# Reading a minibinder's interface with an ester cyclase

An isoleucine sits in a loop near the end of our target, an ester cyclase, offering a partner both a greasy side chain and a backbone that can hydrogen-bond. The partner here is a 72-residue minibinder. All the structures and binding effects described are computed, and none is measured.

Target sequence: MDTAETTLTRNKDIVHAFIDALFTKGDLGAVDDYLAEDFVNHNPPFGMPGDREGMRSAGAVFREALPDWHSEPYQMIAEGDLVVEHFAAAGTQRGDLLGVPAPAQDGPDRAVTLHGINIFRVRGDRIAEQWCQLDELGVLRQLGIISSKA

Starting binder: SRFKTPAEREAFALAVRLITEALVLALDTGEVDEDALREYARVYITSPLADEIVEEAMVEAREIVAELARQR

Backbone model:
């Protein structure tokens, strides 16, 4: 087996395991296990900090607001030390999210969906960098912060 | 500026950015719930000046967007 092909598969496995642990399973310790100490997200969404603690906070915020939050990687492409992940995530709002309270328990549920593309750089067995383009506007619209013109 | 600490100035700058982004997106596509936008902008602000920071950021962002709209 080509060493380059083994590295590409391993890098995709690292990214998949990180996303699953943090955002689907809600394991905030995944930040310590999978991210480099000097990790940086160059495009942090929703005004969150772009360091390791920012990722931990993102995981905590979304898990608390949506206990069933689940992230599914649709495609992952690896080249060199980069992994590109096209994903969708979804959950049902049960707590405050981005300043918006959850709907009343006896009323209709609010489903929240988030789509996006992440680019990760893997260094050794850890994720060192992230760039992301997420549909942040879509989330703001689903929460009612922004609406269509009447 | 009445925001004296580095933390207050950073919170102001972040709030301006978040509000401006939302207002720009709404220029062509919709309307903004300004009360919801204020709450969104203040989510990460722990200062006792949070309400003041957000209100000043709303003013600044509206001026930025008004200038952008005139240039279109």
């Amino acid at each position: 087996m080509d060493t380059a092909e083994t590295t590409l598969t391993r890098n995709k496995d690292i990214v998949h395991a990180f996303i699953d642990a943090l955002f689907t399973k809600g394991d905030l310790g995944a930040v310590d296990d999978y991210l480099a100490e000097d990790f940086v997200n160059h495009n942090p969404p929703f005004g969150m900090p772009g360091d390791r603690e920012g990722m931990r906070s993102a995981g905590a915020v979304f898990r608390e607001a949506l206990p069933d939050w689940h992230s599914e990687p649709y495609q992952m492409i690896a080249e060199g030390d980069l992994v590109v992940e096209h994903f969708a995530a979804a959950g049902t709002q049960r707590g405050d999210l981005l300043g918006v309270p959850a709907p009343a328990q006896d009323g209709p549920d609010r489903a929240v969906t988030l789509h996006g593309i992440n680019i990760f750089r893997v260094r050794g067995d850890r994720i060192a960098e992230q760039w992301c383009q997420l549909d942040e506007l879509g989330v703001l619209r689903q929460l009612g912060i922004i609406s269509s013109k009447a | 500026s009445r925001f004296k600490t580095p933390a207050e100035r950073e919170a102001f700058a972040l709030a301006v950015r978040l509000i401006t982004e939302a207002l720009v997106l709404a220029l062509d596509t919709g309307e903004v719930d300004e009360d919801a936008l204020r709450e969104y902008a203040r989510v990460y602000i722990t200062s006792p000046l949070a309400d003041e920071i957000v209100e000043e950021a709303m003013v600044e962002a509206r001026e930025i967007v008004a200038e952008l709209a005139r240039q279109r």

The binder's first helix meets target Leu137, and the stretch that follows pairs its backbone with target Ser147 and Ile145. Its second helix lies against target Leu98, Gly99, Leu140 and Ile145. Each mutant carries an edit to the binder and is compared with the reference, the best design so far.

## Glu39Arg

Binder Glu39, in the second helix, rests against target Gly99. Does arginine here favour binding or disfavour it?

Favours it strongly, in the prediction, and this mutant becomes the reference. Arg39 keeps the contact and adds a hydrogen bond to the Gly99 backbone, probably because arginine can donate to a carbonyl and glutamate cannot. Elsewhere, binder Leu14, Leu25 and Tyr44 gain contacts with target Gly47, Arg141 and Pro49, respectively.

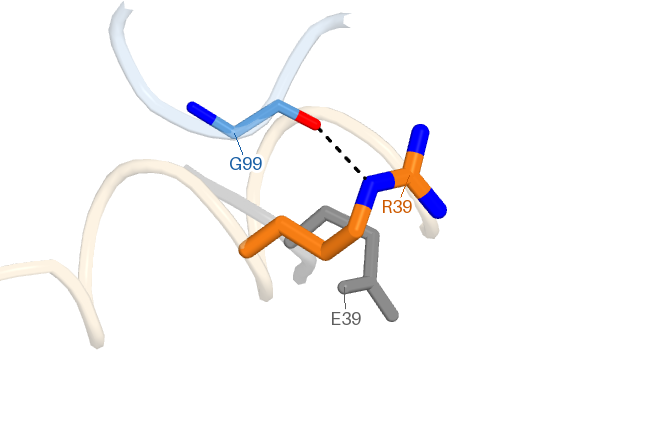
Glu39Arg beside target Gly99, with the old side chain in gray, the new one in orange and the target in blue. The close-ups each come from a single predicted structure, whose polar contacts are dashed; only those that persist from model to model count as bonds in the text.

## Ala22Gln

Binder Ala22, in the first helix, touches target Ile146. Would you estimate that glutamine strengthens, weakens or preserves binding?

Weakens it greatly, by this estimate, so alanine stays. The mutant cannot be placed reliably on the target, though one plausible explanation is that this spot has room only for a small side chain.

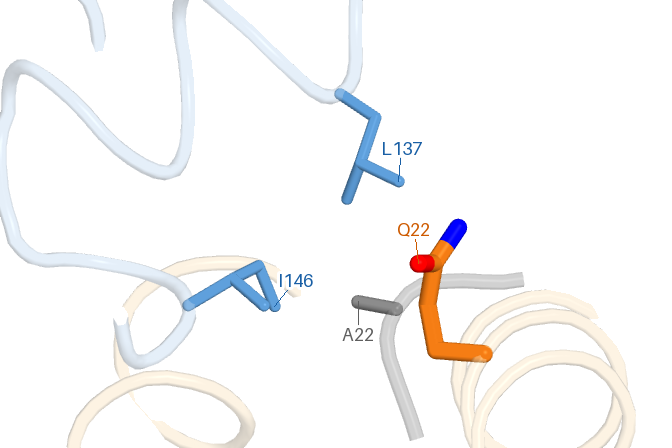
Ala22Gln with target Leu137 and Ile146.

## Tyr40Val

In the reference, Tyr40 reaches from the binder's second helix to target Phe46, Leu98, Leu140 and Ile145. If you can afford only mutants that improve binding, does valine qualify?

It doesn't; predicted binding falls sharply, and Tyr40 is kept. Valine holds on to Leu98 and Leu140 but loses Phe46 and Ile145, suggesting that it cannot span this hydrophobic patch as the ring does. Binder Val32 now touches target Ile145, while binder Glu21 meets target Leu137 and comes near the like-charged Glu136, which may add repulsion.

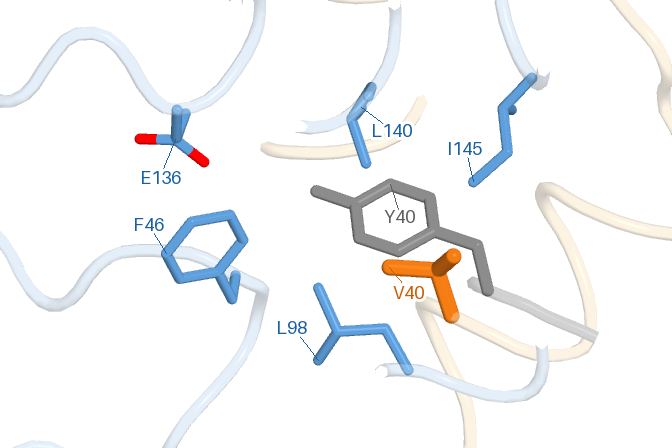
Tyr40Val among target Phe46, Leu98, Glu136, Leu140 and Ile145.

## Tyr44Met

Binder Tyr44, in the loop after the second helix, lies along target Phe46, Gly47, Met48 and Pro49. If you introduce methionine, does binding go down?

Yes, it is predicted to drop steeply, and the reference stands. Methionine keeps Phe46 and Met48 but lets go of Gly47 and Pro49, while binder Val43 picks up target Gly99. A flexible chain seems a poor substitute for a flat ring against this loop.

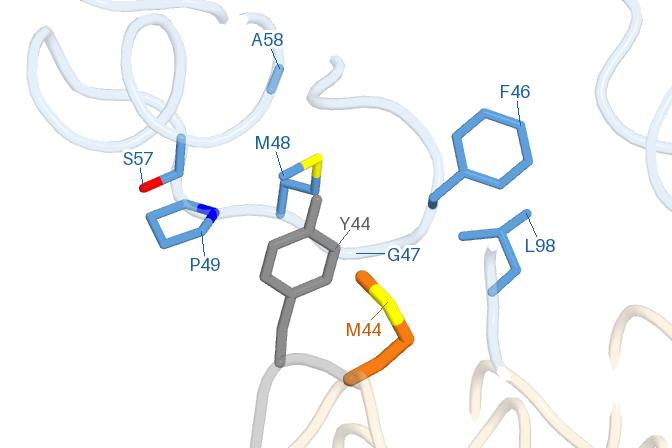
Tyr44Met against the target loop from Phe46 to Pro49.

## Thr29Asp

Binder Thr29, in the loop after the first helix, hydrogen-bonds to target Arg141 and pairs its backbone with that of target Lys149. Is aspartate a help to binding or a hindrance?

A help, as modelled, and the edit is carried forward. The backbone bond remains, but the bond to Arg141 disappears, so the direct contacts do not explain the gain. Longer-range attraction to the positive Arg141 and Lys149 may contribute.

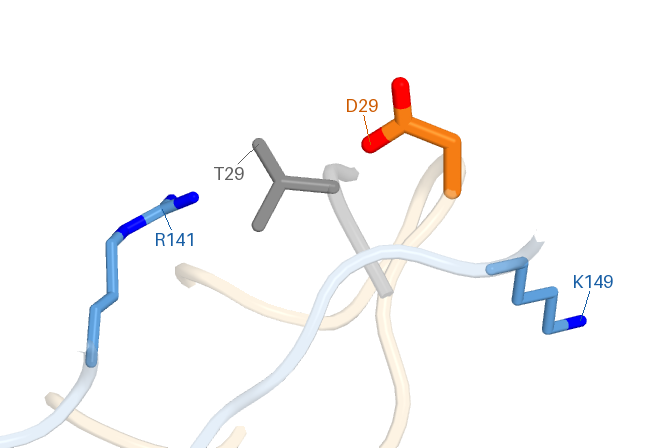
Thr29Asp with target Arg141 and Lys149.

## Glu31Gln

Glu31, on the binder's strand, bonds backbone to backbone with target Ser147 and leans on target Lys149. What is your best estimate for glutamine: stronger, weaker or unchanged binding?

About unchanged, by this estimate, so the reference keeps Glu31. Both contacts survive. A backbone bond needs no particular side chain, which may be why the charge matters little.

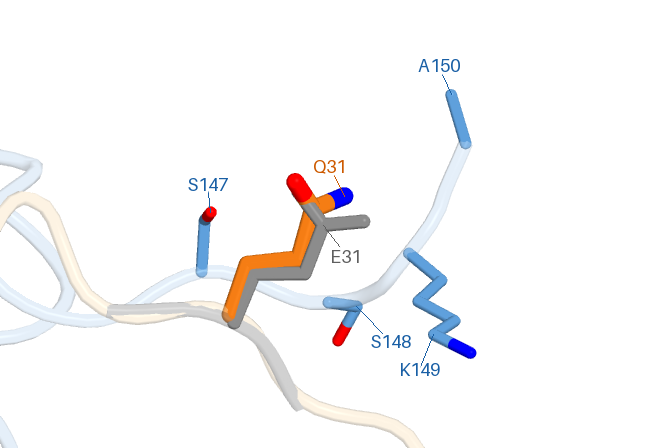
Glu31Gln alongside target Ser147, Ser148 and Lys149.

## Tyr40Ile

Binder Tyr40 still bridges target Phe46, Leu98, Leu140 and Ile145. Does isoleucine, a carbon larger than valine, earn a place among improved binders?

It doesn't; computed binding is far weaker, and tyrosine remains. No dependable bound arrangement emerges. Taken with the valine result, this suggests that hydrophobicity is not enough without the ring's reach and shape.

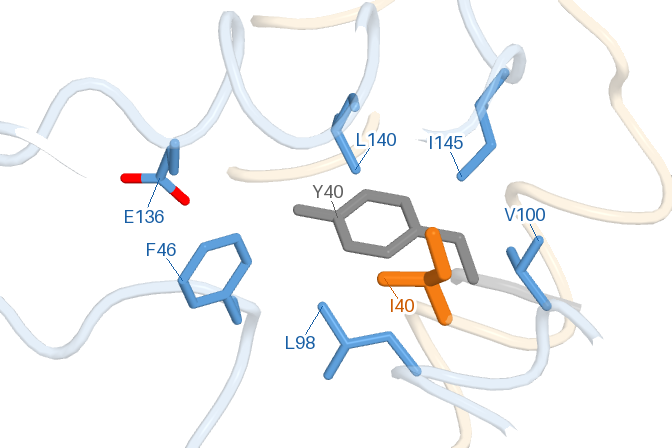
Tyr40Ile with target Phe46, Leu98, Leu140 and Ile145.

## Ala36Phe

Binder Ala36, in the second helix, sits against target Ile145. Does binding fall if you put phenylalanine there?

Yes, it is expected to fall a long way, and the edit is dropped. How this mutant would sit on the target is uncertain. A ring in a space suited to a methyl group probably holds the surfaces apart.

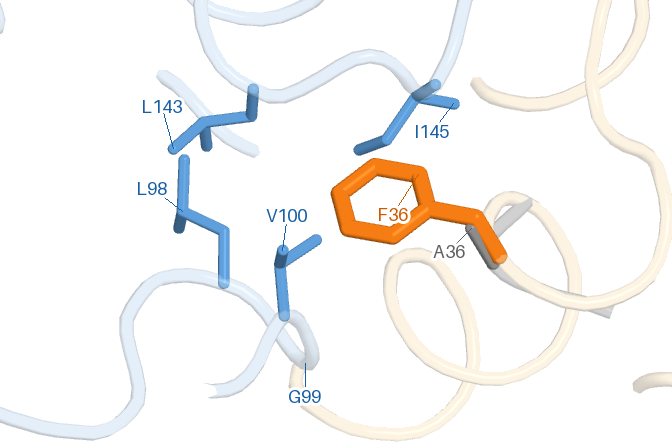
Ala36Phe, laid onto the reference's pose, near target Leu98, Val100, Leu143 and Ile145.

## Leu25Lys

Binder Leu25, in the first helix, contacts target Leu137, Arg141 and Ile146. Does lysine work for binding or against it?

For it, the prediction says, and this mutant is the new reference. Lys25 retains Leu137 and Ile146, presumably through the hydrocarbon part of its side chain, and no longer rests on Arg141. These contacts leave the improvement unexplained.

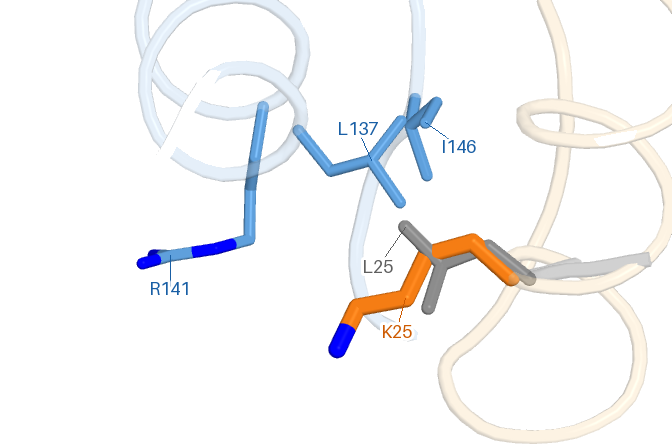
Leu25Lys with target Leu137, Arg141 and Ile146.

## Leu14Gln

Binder Leu14, earlier in the first helix, touches target Gly47. Would you expect glutamine to strengthen, weaken or preserve binding?

It roughly preserves it, by this estimate, and Leu14 stays. Glutamine keeps the contact and adds a hydrogen bond to the Gly47 backbone. That bond may only repay the cost of taking the amide out of water.

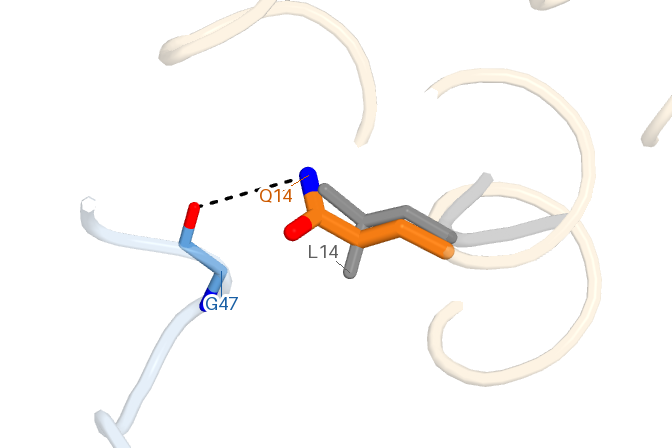
Leu14Gln next to target Gly47.

## Tyr44Phe

Binder Tyr44 covers the target loop from Phe46 to Pro49, and phenylalanine removes only its hydroxyl. On a budget reserved for improvements, does this edit qualify?

It doesn't; predicted binding is about flat, so tyrosine is retained. The ring keeps target Phe46, Gly47 and Met48 and trades Pro49 for Leu98, while binder Asp29 forms a salt bridge with target Arg141. Set beside methionine, this suggests that the ring matters more than the hydroxyl.

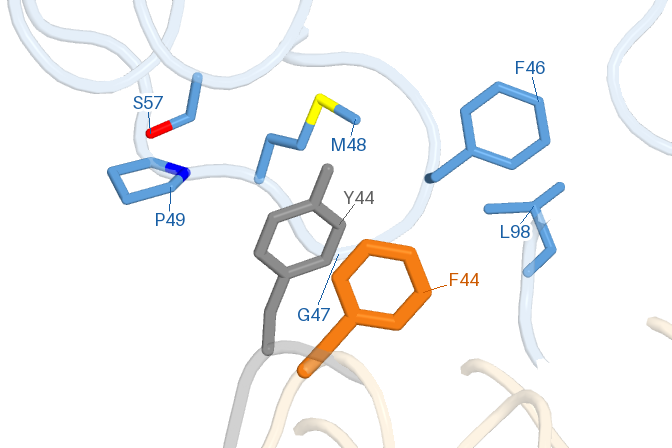
Tyr44Phe with target Phe46, Gly47, Met48, Pro49 and Leu98.

## Ala22Ile

Binder Ala22 presents its methyl group to target Ile146. If you swap in the larger, hydrophobic isoleucine, does binding go down?

Yes, modelled binding drops heavily, and alanine stays. Ile22 reaches target Leu140 as well as Ile146, but its neighbours rearrange. Binder Lys25 exchanges target Leu137 and Ile146 for Leu140, and binder Leu14 loses target Gly47, although binder Ala26 and Leu27 gain contacts with target Ile146 and Lys149, respectively. As with glutamine, extra bulk probably disturbs how the helix is seated.

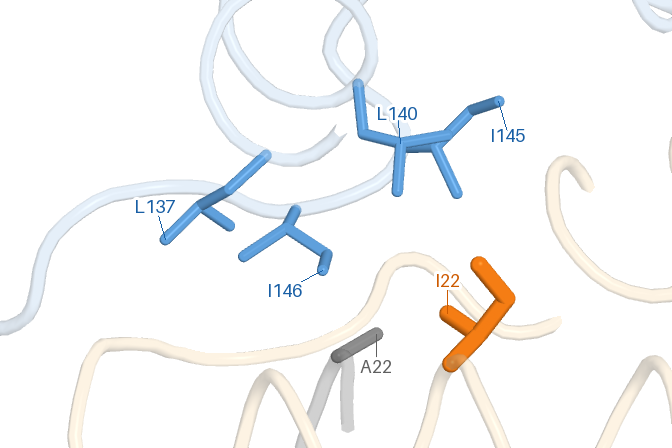
Ala22Ile among target Leu137, Leu140, Ile145 and Ile146.

## Gly30Ala

Gly30, on the binder's strand, only grazes target Ser147, Ser148 and Lys149. Does alanine favour binding or disfavour it?

Disfavours it, as computed, so glycine is kept. Alanine makes only glancing contact with target Ile146, Ser147 and Lys149, and binder Lys25 loses target Leu137. Glycine may allow a backbone shape that alanine strains.

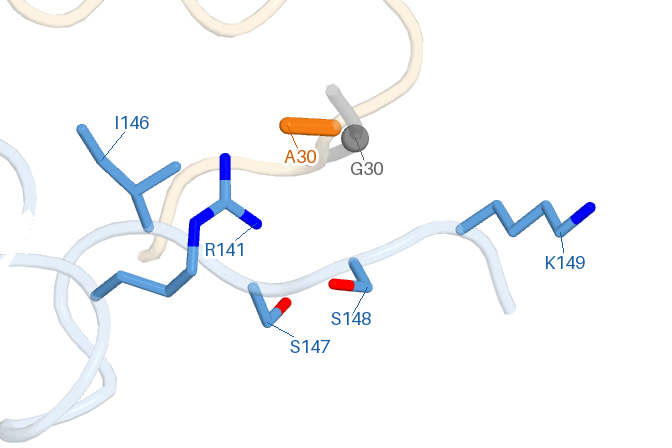
Gly30Ala near target Arg141 and the stretch from Ile146 to Lys149.

## Val32Glu

Binder Val32, on the same strand, just brushes target Ile145. Is your estimate that glutamate tightens, loosens or maintains binding?

Loosens it greatly, by this estimate, and the reference is unchanged. With no trustworthy complex to inspect, the cause is uncertain. Valine may steady the strand, whereas a charge would be poorly suited to its hydrophobic surroundings.

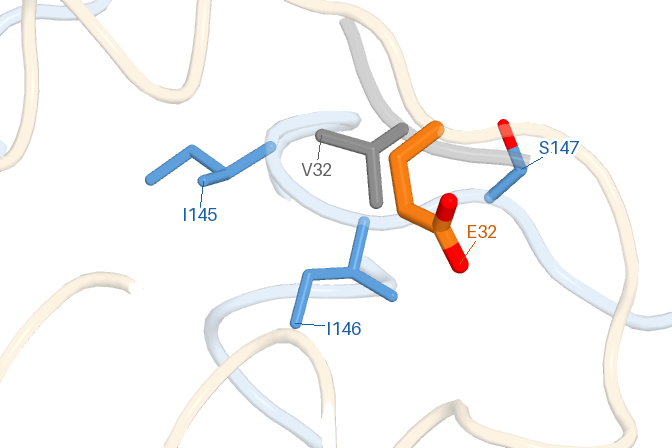
Val32Glu with target Ile145, Ile146 and Ser147.

## Ala26Val

Binder Ala26, in the first helix, has no lasting contact with the target. If only gains in binding count, does valine make the cut?

It does; predicted binding goes up, and the edit joins the reference. Val26 now meets target Ile146, while binder Ala22 gives up that contact. The branched side chain appears to fill a gap that alanine leaves open.

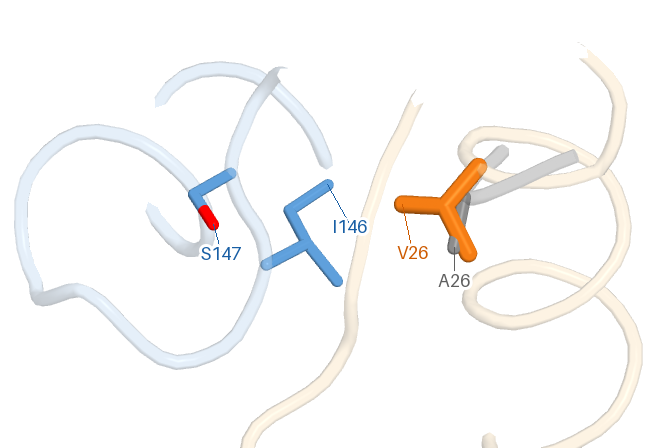
Ala26Val beside target Ile146 and Ser147.

## Leu14Phe

Binder Leu14 still rests on target Gly47. Does binding decline with phenylalanine in its place?

Yes, the predicted decline is large, and leucine stays. The ring keeps Gly47 and adds target Phe46, but binder Tyr44 loses target Pro49. Since glutamine is tolerated here, the trouble may be a rigid, bulky ring crowding the loop that Tyr44 also uses.

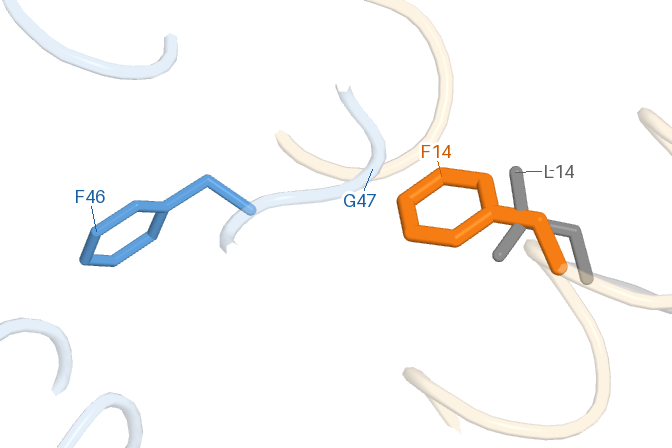
Leu14Phe with target Phe46 and Gly47.

## What the target asks of a binder

The best design of the series carries Leu25Lys+Ala26Val+Thr29Asp+Glu39Arg. It is predicted to bind far better than the start, and its interface is modelled with confidence.

Final binder: SRFKTPAEREAFALAVRLITEALVKVLDDGEVDEDALRRYARVYITSPLADEIVEEAMVEAREIVAELARQR

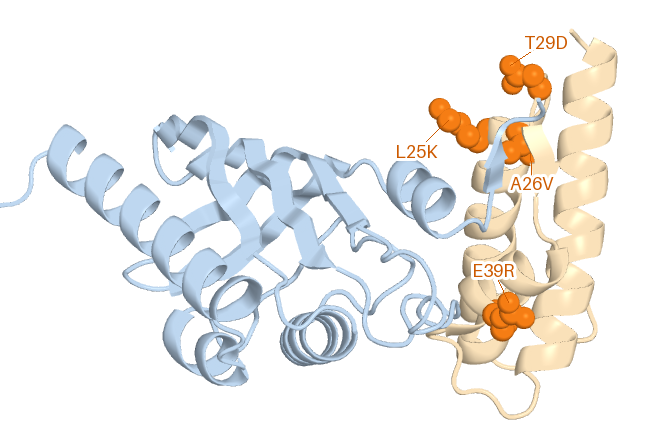
The whole final complex, with the target in pale blue, the binder in pale orange and the side chains that differ from the start as orange spheres.

The predictions favour an interface built on aromatic rings. Binder Tyr40 spans target Phe46, Leu98, Leu140 and Ile145, and tyrosine or phenylalanine at binder position 44 covers the target loop around Gly47. Binder Ala36, Leu37 and Val43 complete the hydrophobic face, and Val26 extends it to target Ile146.

They also favour backbone pairing from binder positions 29, 31 and 33 to target Lys149, Ser147 and Ile145, with aspartate preferred at 29 and glutamate or glutamine at 31. Arginine at binder position 39 suits the backbone of target Gly99. Lysine is preferred at 25, despite lying near the like charge of target Arg141, and leucine or glutamine serves at 14.

On the binder, the predictions argue against removing the rings at 40 and 44, enlarging Ala22, Gly30 or Ala36, and placing glutamate at 32 or phenylalanine at 14. Extra bulk looks useful where it fills a gap, and costly where the surfaces already meet.